The starting design was a nanobody (VHH) modelled against glutamate decarboxylase from a Bacillota bacterium, possibly just one domain of the enzyme.

Target: MWKVIYIAPSIHVAKRLKELLTAEGLLVTERALGGGETVSHGPIELLVPKSEAAEAHEILNRMLCSQAMGVRPRG

Starting design: QVQLQESGGGLVQPGGSLRLSCAASGRTISDDYASWFRQAPGKEREFVAVANWIFGIIFYADSVQGRFTVSRDDAKNTVYLQMNSLKPEDTAVYYCAILDIRDDSPDHYYWGQGTQVTVSA

The predicted pose of the binder on its target:
Amino acid sequence: MWKVIYIAPSIHVAKRLKELLTAEGLLVTERALGGGETVSHGPIELLVPKSEAAEAHEILNRMLCSQAMGVRPRG
Amino acid sequence: QVQLQESGGGLVQPGGSLRLSCAASGRTISDDYASWFRQAPGKEREFVAVANWIFGIIFYADSVQGRFTVSRDDAKNTVYLQMNSLKPEDTAVYYCAILDIRDDSPDHYYWGQGTQVTVSA
Repeated sequence: MWKVIYIAPSIHVAKRLKELLTAEGLLVTERALGGGETVSHGPIELLVPKSEAAEAHEILNRMLCSQAMGVRPRG
Repeated sequence: QVQLQESGGGLVQPGGSLRLSCAASGRTISDDYASWFRQAPGKEREFVAVANWIFGIIFYADSVQGRFTVSRDDAKNTVYLQMNSLKPEDTAVYYCAILDIRDDSPDHYYWGQGTQVTVSA
């Protein structure tokens, strides 16, 4: 079962994040926002197997937290 | 389990403003991805905006960047789309969508019924 763990603004950003997550050992795939086929003009969902979703979220939270948030970690 | 109701659409002149609301019921949506899409007659559904305030992600389609702003009111469990400097090409039915990504279930999109926005002289 595949789980959406992030939505990237474009295929370019999605490719970059997929590369980073793959370097961490995760299996990653892409899908167009809204559940359709991937299109180059819209946001891209990043998906991982359910068994990897918690690790993927932790890695993303670490990466995005340093850029997007100044708030202490949440539960 | 989540029900969404859009409101705030209507007829407006070019250059005008509208604020759309997406009121959610069934559960709190503050941790989910909230999106706005639109569909004009005879066209495919088009992305407008997506936000997740926990990840600090808010981004827009190029065609609306700088004119539209997404926001929320957690007390009302409601997401907003502020639309300024409206153009005739913004005419569409606007849909709110919530992507539910809870760990214990398959990912699921919840969609509203839509609200009509018409921009005409």

Numbering is sequential along each chain. The binder's CDR3 lay along the target's strand at K3 and V4, its CDR2 covered Y6 to P9, and framework residues F37 and F47 rested on target L33. All structures and binding changes here come from a prediction model's assessment of each variant's interface, and none was measured.

Round 1 tried F59Q/L99N/D103E. F59 had packed on target A8, P9 and P43, L99 on V4, and D103 had grazed K3 and K50. The swaps were a predicted loss for binding. The model could not place the variant reliably, perhaps because two hydrophobic contacts had turned polar.

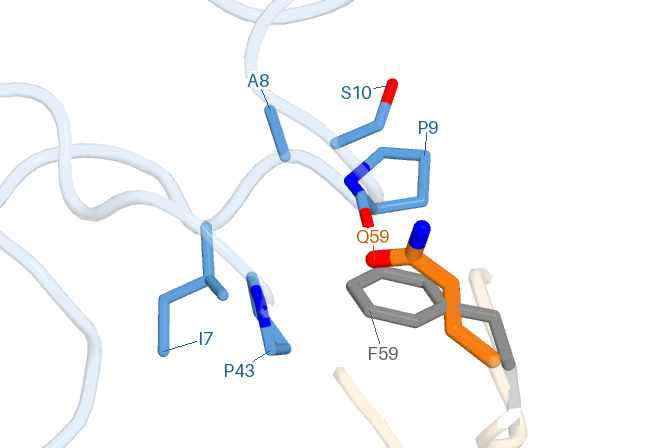
F59Q overlaid on the earlier pose near target A8, P9 and P43, with the old side chain gray, the new one orange and target residues blue. Only one of the repeated predictions is pictured each time, with dashes for its possible hydrogen bonds; some don't hold up in repeat predictions, and the text doesn't count them.

Round 2 tried F59Y/D107W/Y109T. Besides F59, this replaced D107, which salt-bridged target K3 and hydrogen-bonded to the V4 backbone, and Y109, which hydrogen-bonded to G34 and E45. The swaps sharply reduced predicted binding. No dependable pose emerged, plausibly because two polar anchors went at once.

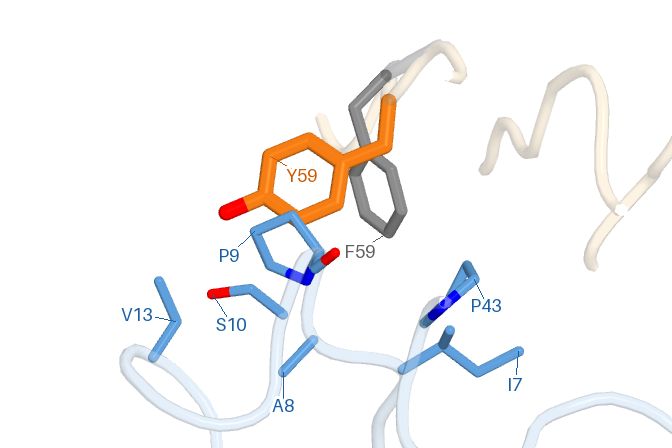
F59Y overlaid on the earlier pose near target A8, P9 and P43.

Round 3 changed the binder by S35E/D103E, where S35 had brushed target L33 and D103 the two lysines. What followed was a modelled impairment. The pose became uncertain, which such light contacts did not explain.

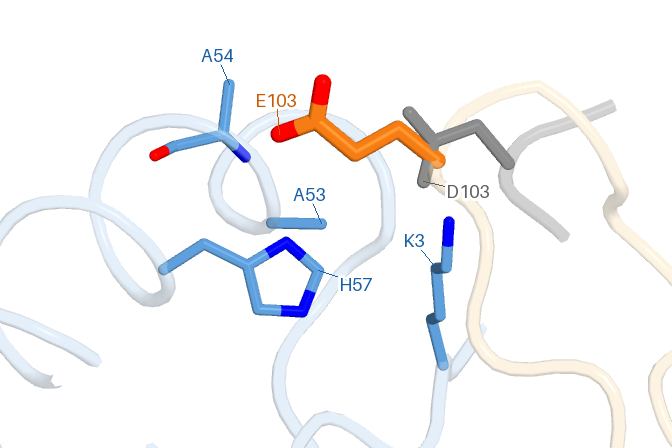
D103E with target K3, A53, A54 and H57.

Round 4 made S35E/F59M, beside target L33 and the P9/P43 pair respectively. This seemed strongly unfavorable to predicted binding. The docking was unresolved; flexible methionine may have been a poor substitute for a flat ring against prolines.

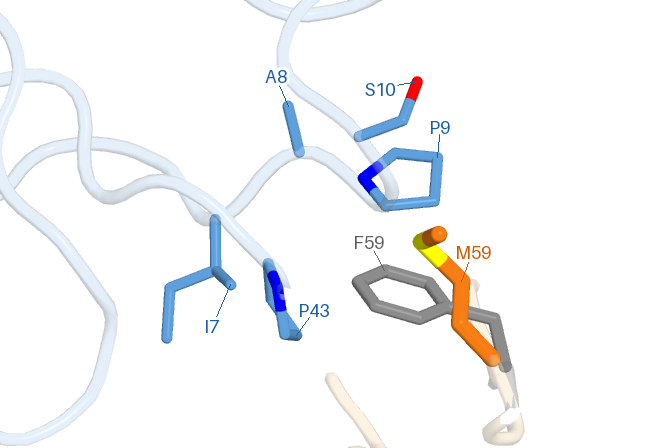
F59M overlaid on the earlier pose near target A8, P9 and P43.

Round 5 tried I54G/I57N/P106D. I54 had no lasting contact, I57 packed on target Y6, and P106 skimmed M1 and K3. The variant was predicted to be about as able to bind as the incumbent, and was not kept. N57 hydrogen-bonded to Y6, while D106 packed on M1 and salt-bridged K50, possibly offsetting the lost hydrophobic packing.

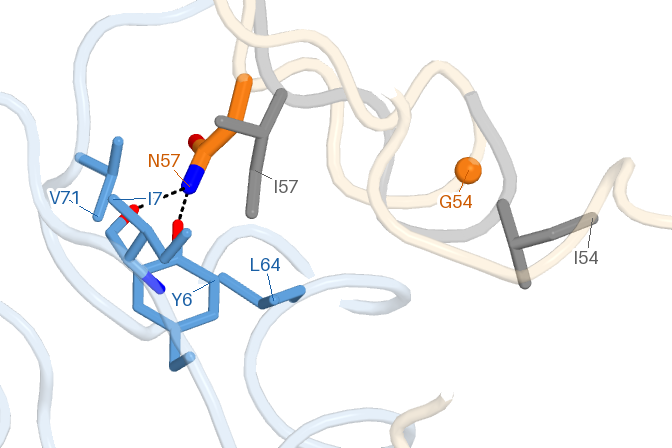
I57N and I54G with target Y6, I7, L64 and V71.

Round 6 tried Y33T/F55L/D107Q, replacing residues that touched target I7, L64 and K3/V4 respectively. Binding was expected to be comparable. In a shifted pose, T33 still met I7, L55 met Y6, and Q107 packed on K3 and V4 without a salt bridge. The rearrangement may have compensated.

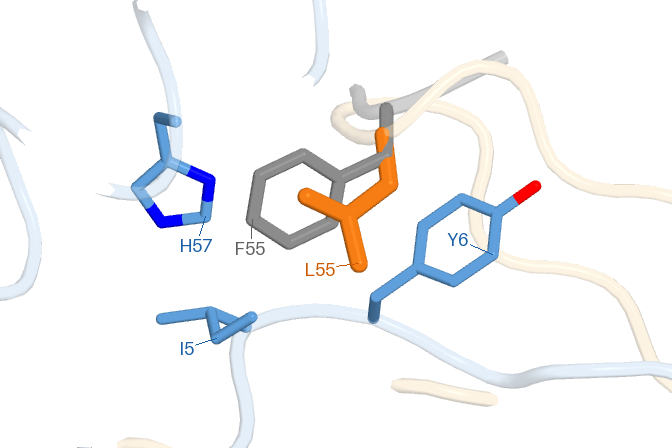
F55L with target I5, Y6 and H57, the old binder overlaid on the new pose.

Round 7 made S35E/V50I, at positions lightly touching target L33 and I7. This was a computed loss for binding. The model settled on no pose, leaving the cause unclear.

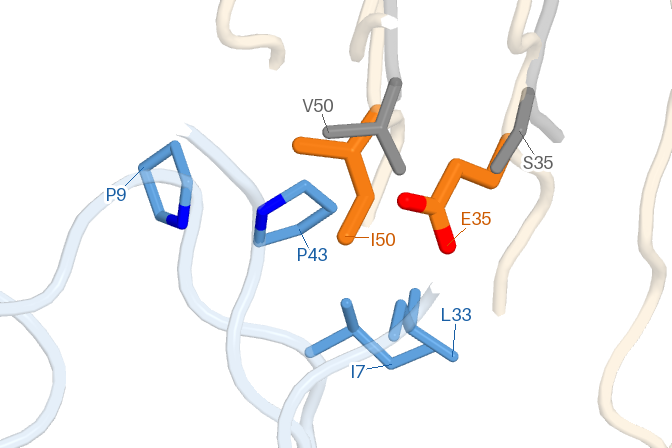
V50I and S35E with target I7, P9, L33 and P43.

Round 8 tried F55M/P106D, where F55 had rested on target L64 and P106 lay near M1. The swaps left predicted binding about as it was. M55 only grazed I5 and H57, while D106 packed on M1 and hydrogen-bonded to the W2 backbone. The L64 contact appeared dispensable.

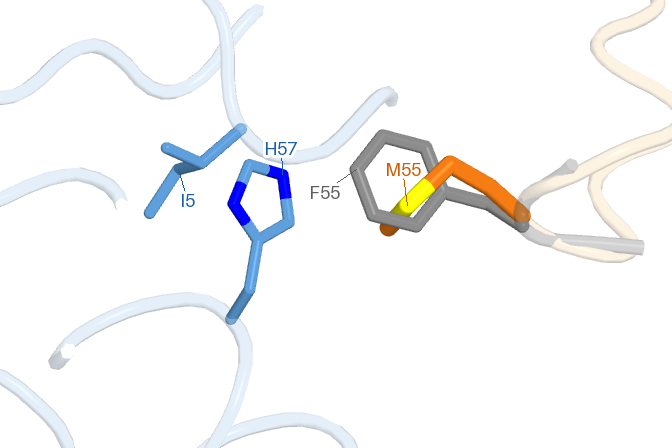
F55M with target I5 and H57, the old binder overlaid on the new pose.

Round 9 changed the binder by I54G/R102Y/P106D. Of these, only R102 had a firm contact, a backbone hydrogen bond to target K3. No net effect on binding was predicted. The pose moved, Y102 packed on target H57 and D106 just reached M1, so new packing may have replaced the bond.

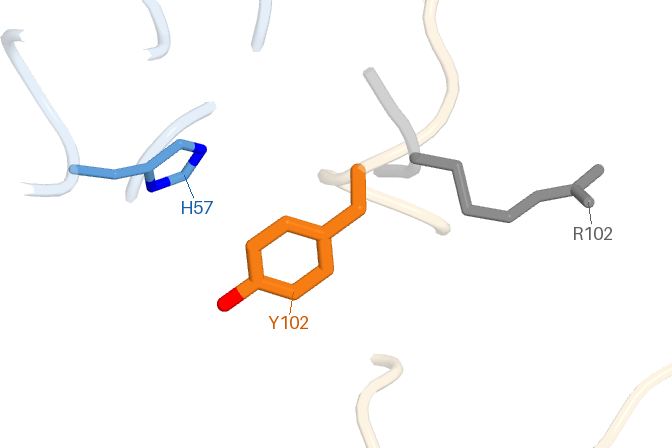
R102Y with target H57.

Round 10 tried S35E/I54N/I101N, still on the starting design. S35 had brushed target L33, I54 had no stable partner, and I101 had skimmed K3, V4 and H57. The set was modelled as favorable to binding and became the incumbent. In a shifted pose, N101 hydrogen-bonded to the V4 backbone, and E35 packed on L33 despite the like charge of target E45 nearby. N54 stayed out of contact. Binder Y109 and W111 gained packing on target G35 and G34, while F55 left L64. An amide suits an exposed strand edge, but S35E had featured in three losses, so the gain probably depended on the combination.

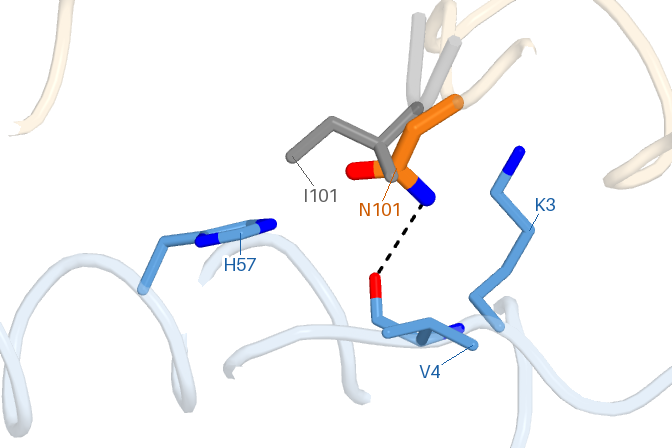
I101N with target K3, V4 and H57.

Round 11 tried V50I/F55L. V50 now packed on target L33, and F55 had no regular partner. The variant was predicted to be better able to bind, and became the incumbent. I50 spanned I7 and L33, binder F59 gained packing on P43, and L55 made no lasting contact. The extra carbon at 50 probably filled a hydrophobic gap, though round 7 suggested that this depended on the background.

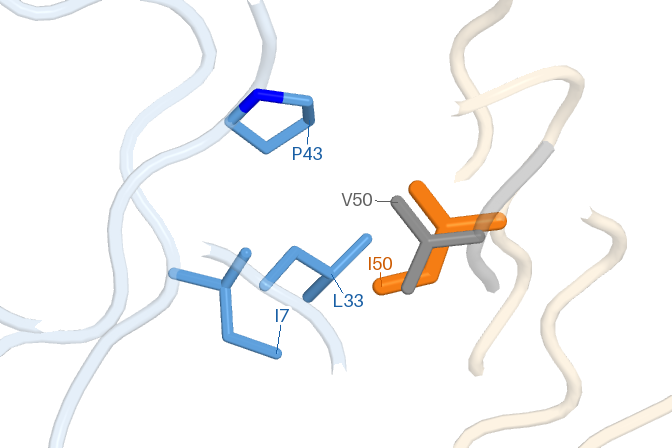
V50I with target I7, L33 and P43.

Round 12 made R102Y/Y109V. R102 had bonded through its backbone to target K3, and Y109 had covered G34, G35 and E45. Binding was expected to be far poorer. No trustworthy pose remained. R102Y had been tolerated in round 9, which pointed to the loss of tyrosine's ring and hydroxyl at 109.

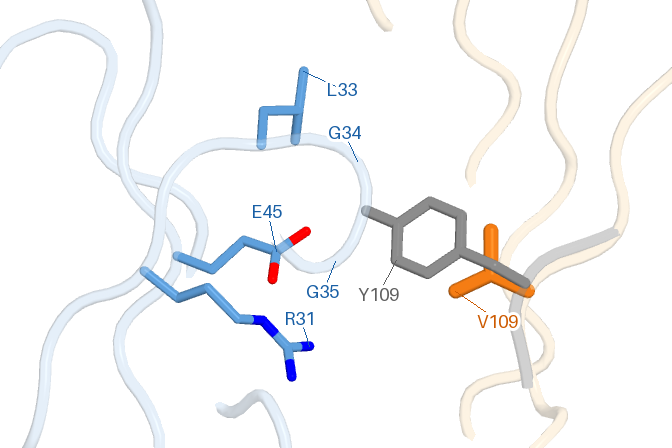
Y109V overlaid on the earlier pose near target G34, G35 and E45.

Round 13 tried Y33F/Y109H, altering the tyrosines on target I7 and on G34, G35 and E45. This was a large predicted loss. The placement was again uncertain. Position 33 had earlier accepted threonine, so the likelier cause was that the shorter histidine could not reproduce Y109's hydrogen bonds.

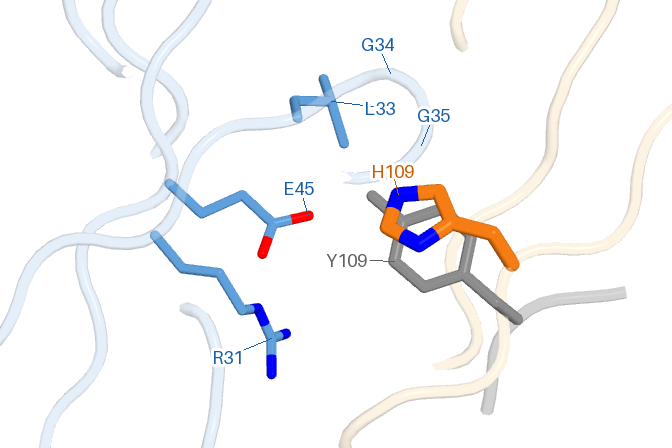
Y109H with target G34, G35 and E45.

Round 14 tried D103E/P106D. Both old residues had grazed target K3, and D103 also K50. The pair boosted predicted binding and was carried forward. E103 remained marginal, while D106 packed on M1 and salt-bridged K50. That charge pairing was a plausible reason, although it had also formed in round 5 without a net gain.

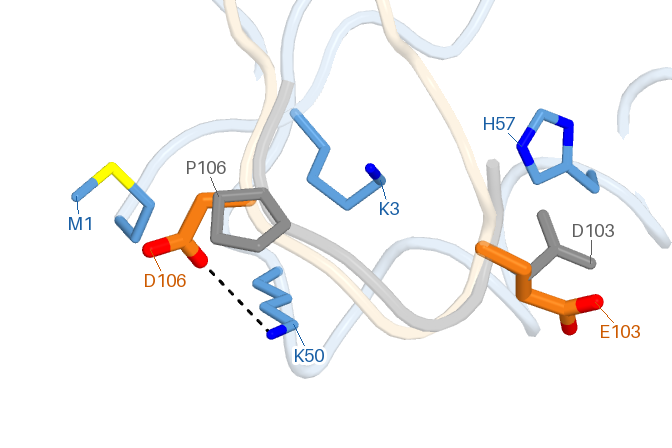
P106D and D103E with target M1, K3, K50 and H57.

Round 15 changed the binder by D104S/D107N. D104 had lain loosely by target K50, and D107 had held K3 and the V4 backbone. What followed was a severe computed impairment. S104 lost contact, and N107 bonded to the W2 and V4 backbones but made no salt bridge. Binder N101 lost its V4 bond and Y109 its E45 packing, though binder R45 gained a salt bridge to target E37. Removing two acids near lysines probably hurt, but round 6 had tolerated a neutral 107 in another pose.

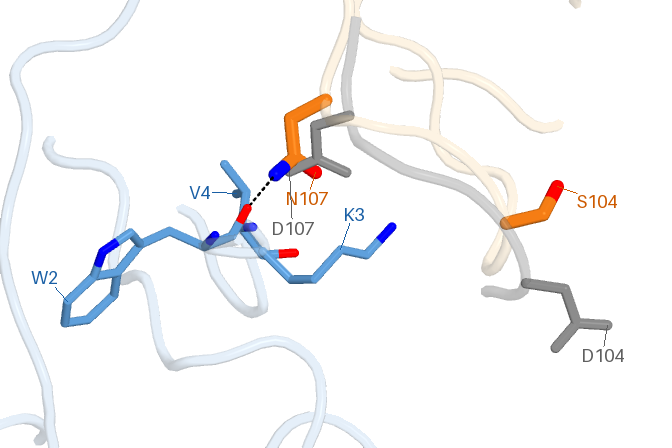
D107N and D104S with target W2, K3 and V4.

Round 16 tried L55Y/D106Y. L55 had just reached target R72, and D106 had engaged M1 and K50. The swaps looked highly unfavorable to modelled binding. Y55 packed on and hydrogen-bonded to R74, Y106 packed on M1 and K50, and binder D107 added packing on V4. These additions apparently could not make up for the lost salt bridge.

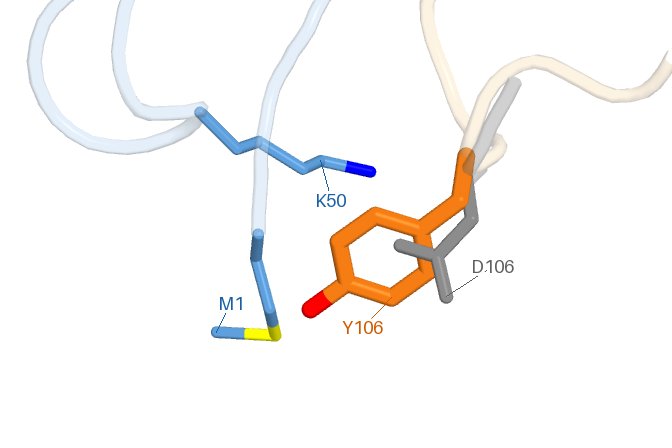
D106Y with target M1 and K50.

Round 17 tried I50W/L99Y/N101L. I50 had packed on target I7 and L33, L99 on V4, and N101 had bonded to the V4 backbone. The variant was predicted to be far less able to bind. It had no reliable pose. Two bulky rings may have crowded the interface, and leucine's side chain cannot hydrogen-bond.

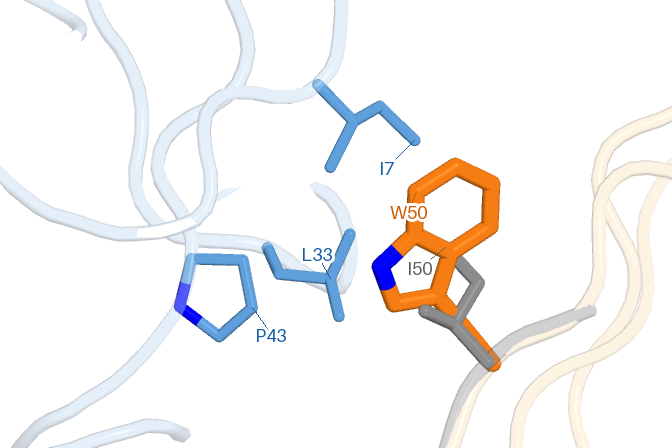
I50W overlaid on the earlier pose near target I7, L33 and P43.

The best design was therefore the round 14 incumbent, carrying S35E/V50I/I54N/F55L/I101N/D103E/P106D. It had a confidently modelled interface and was predicted to bind far better than the start.

Final design: QVQLQESGGGLVQPGGSLRLSCAASGRTISDDYAEWFRQAPGKEREFVAIANWNLGIIFYADSVQGRFTVSRDDAKNTVYLQMNSLKPEDTAVYYCAILDNREDSDDHYYWGQGTQVTVSA

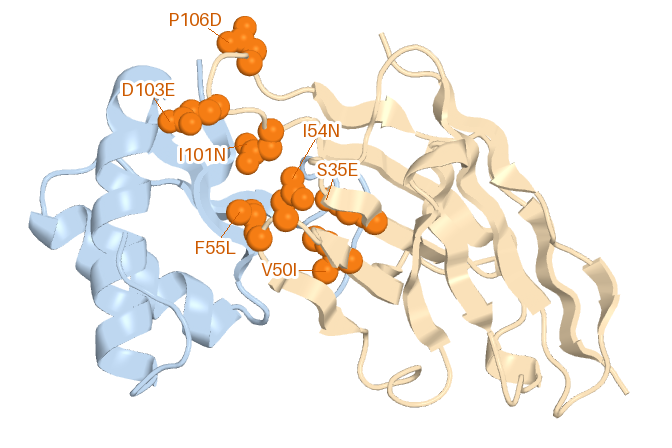
The whole final complex, with the target pale blue, the binder pale orange and side chains differing from the start as orange spheres.

Overall, the predictions favored a polar, acidic CDR3 along the target's first strand: N101 and D107 bonding to the V4 backbone, the backbones of R102 and S105 bonding to K3, and aspartates at 106 and 107 pairing with K50 and K3. They also favored hydrophobic cover for target V4, I7, P9, L33 and P43, supplied by binder L99, Y33, F37, F47, I50 and F59, and a tyrosine at 109 over target G34, G35 and E45. Binder positions 54 and 55 contributed little direct contact. Although no swap was tested alone, the predictions argued against replacing Y109 or F59, stripping acids from the final CDR3, or putting large rings at 50 and 99.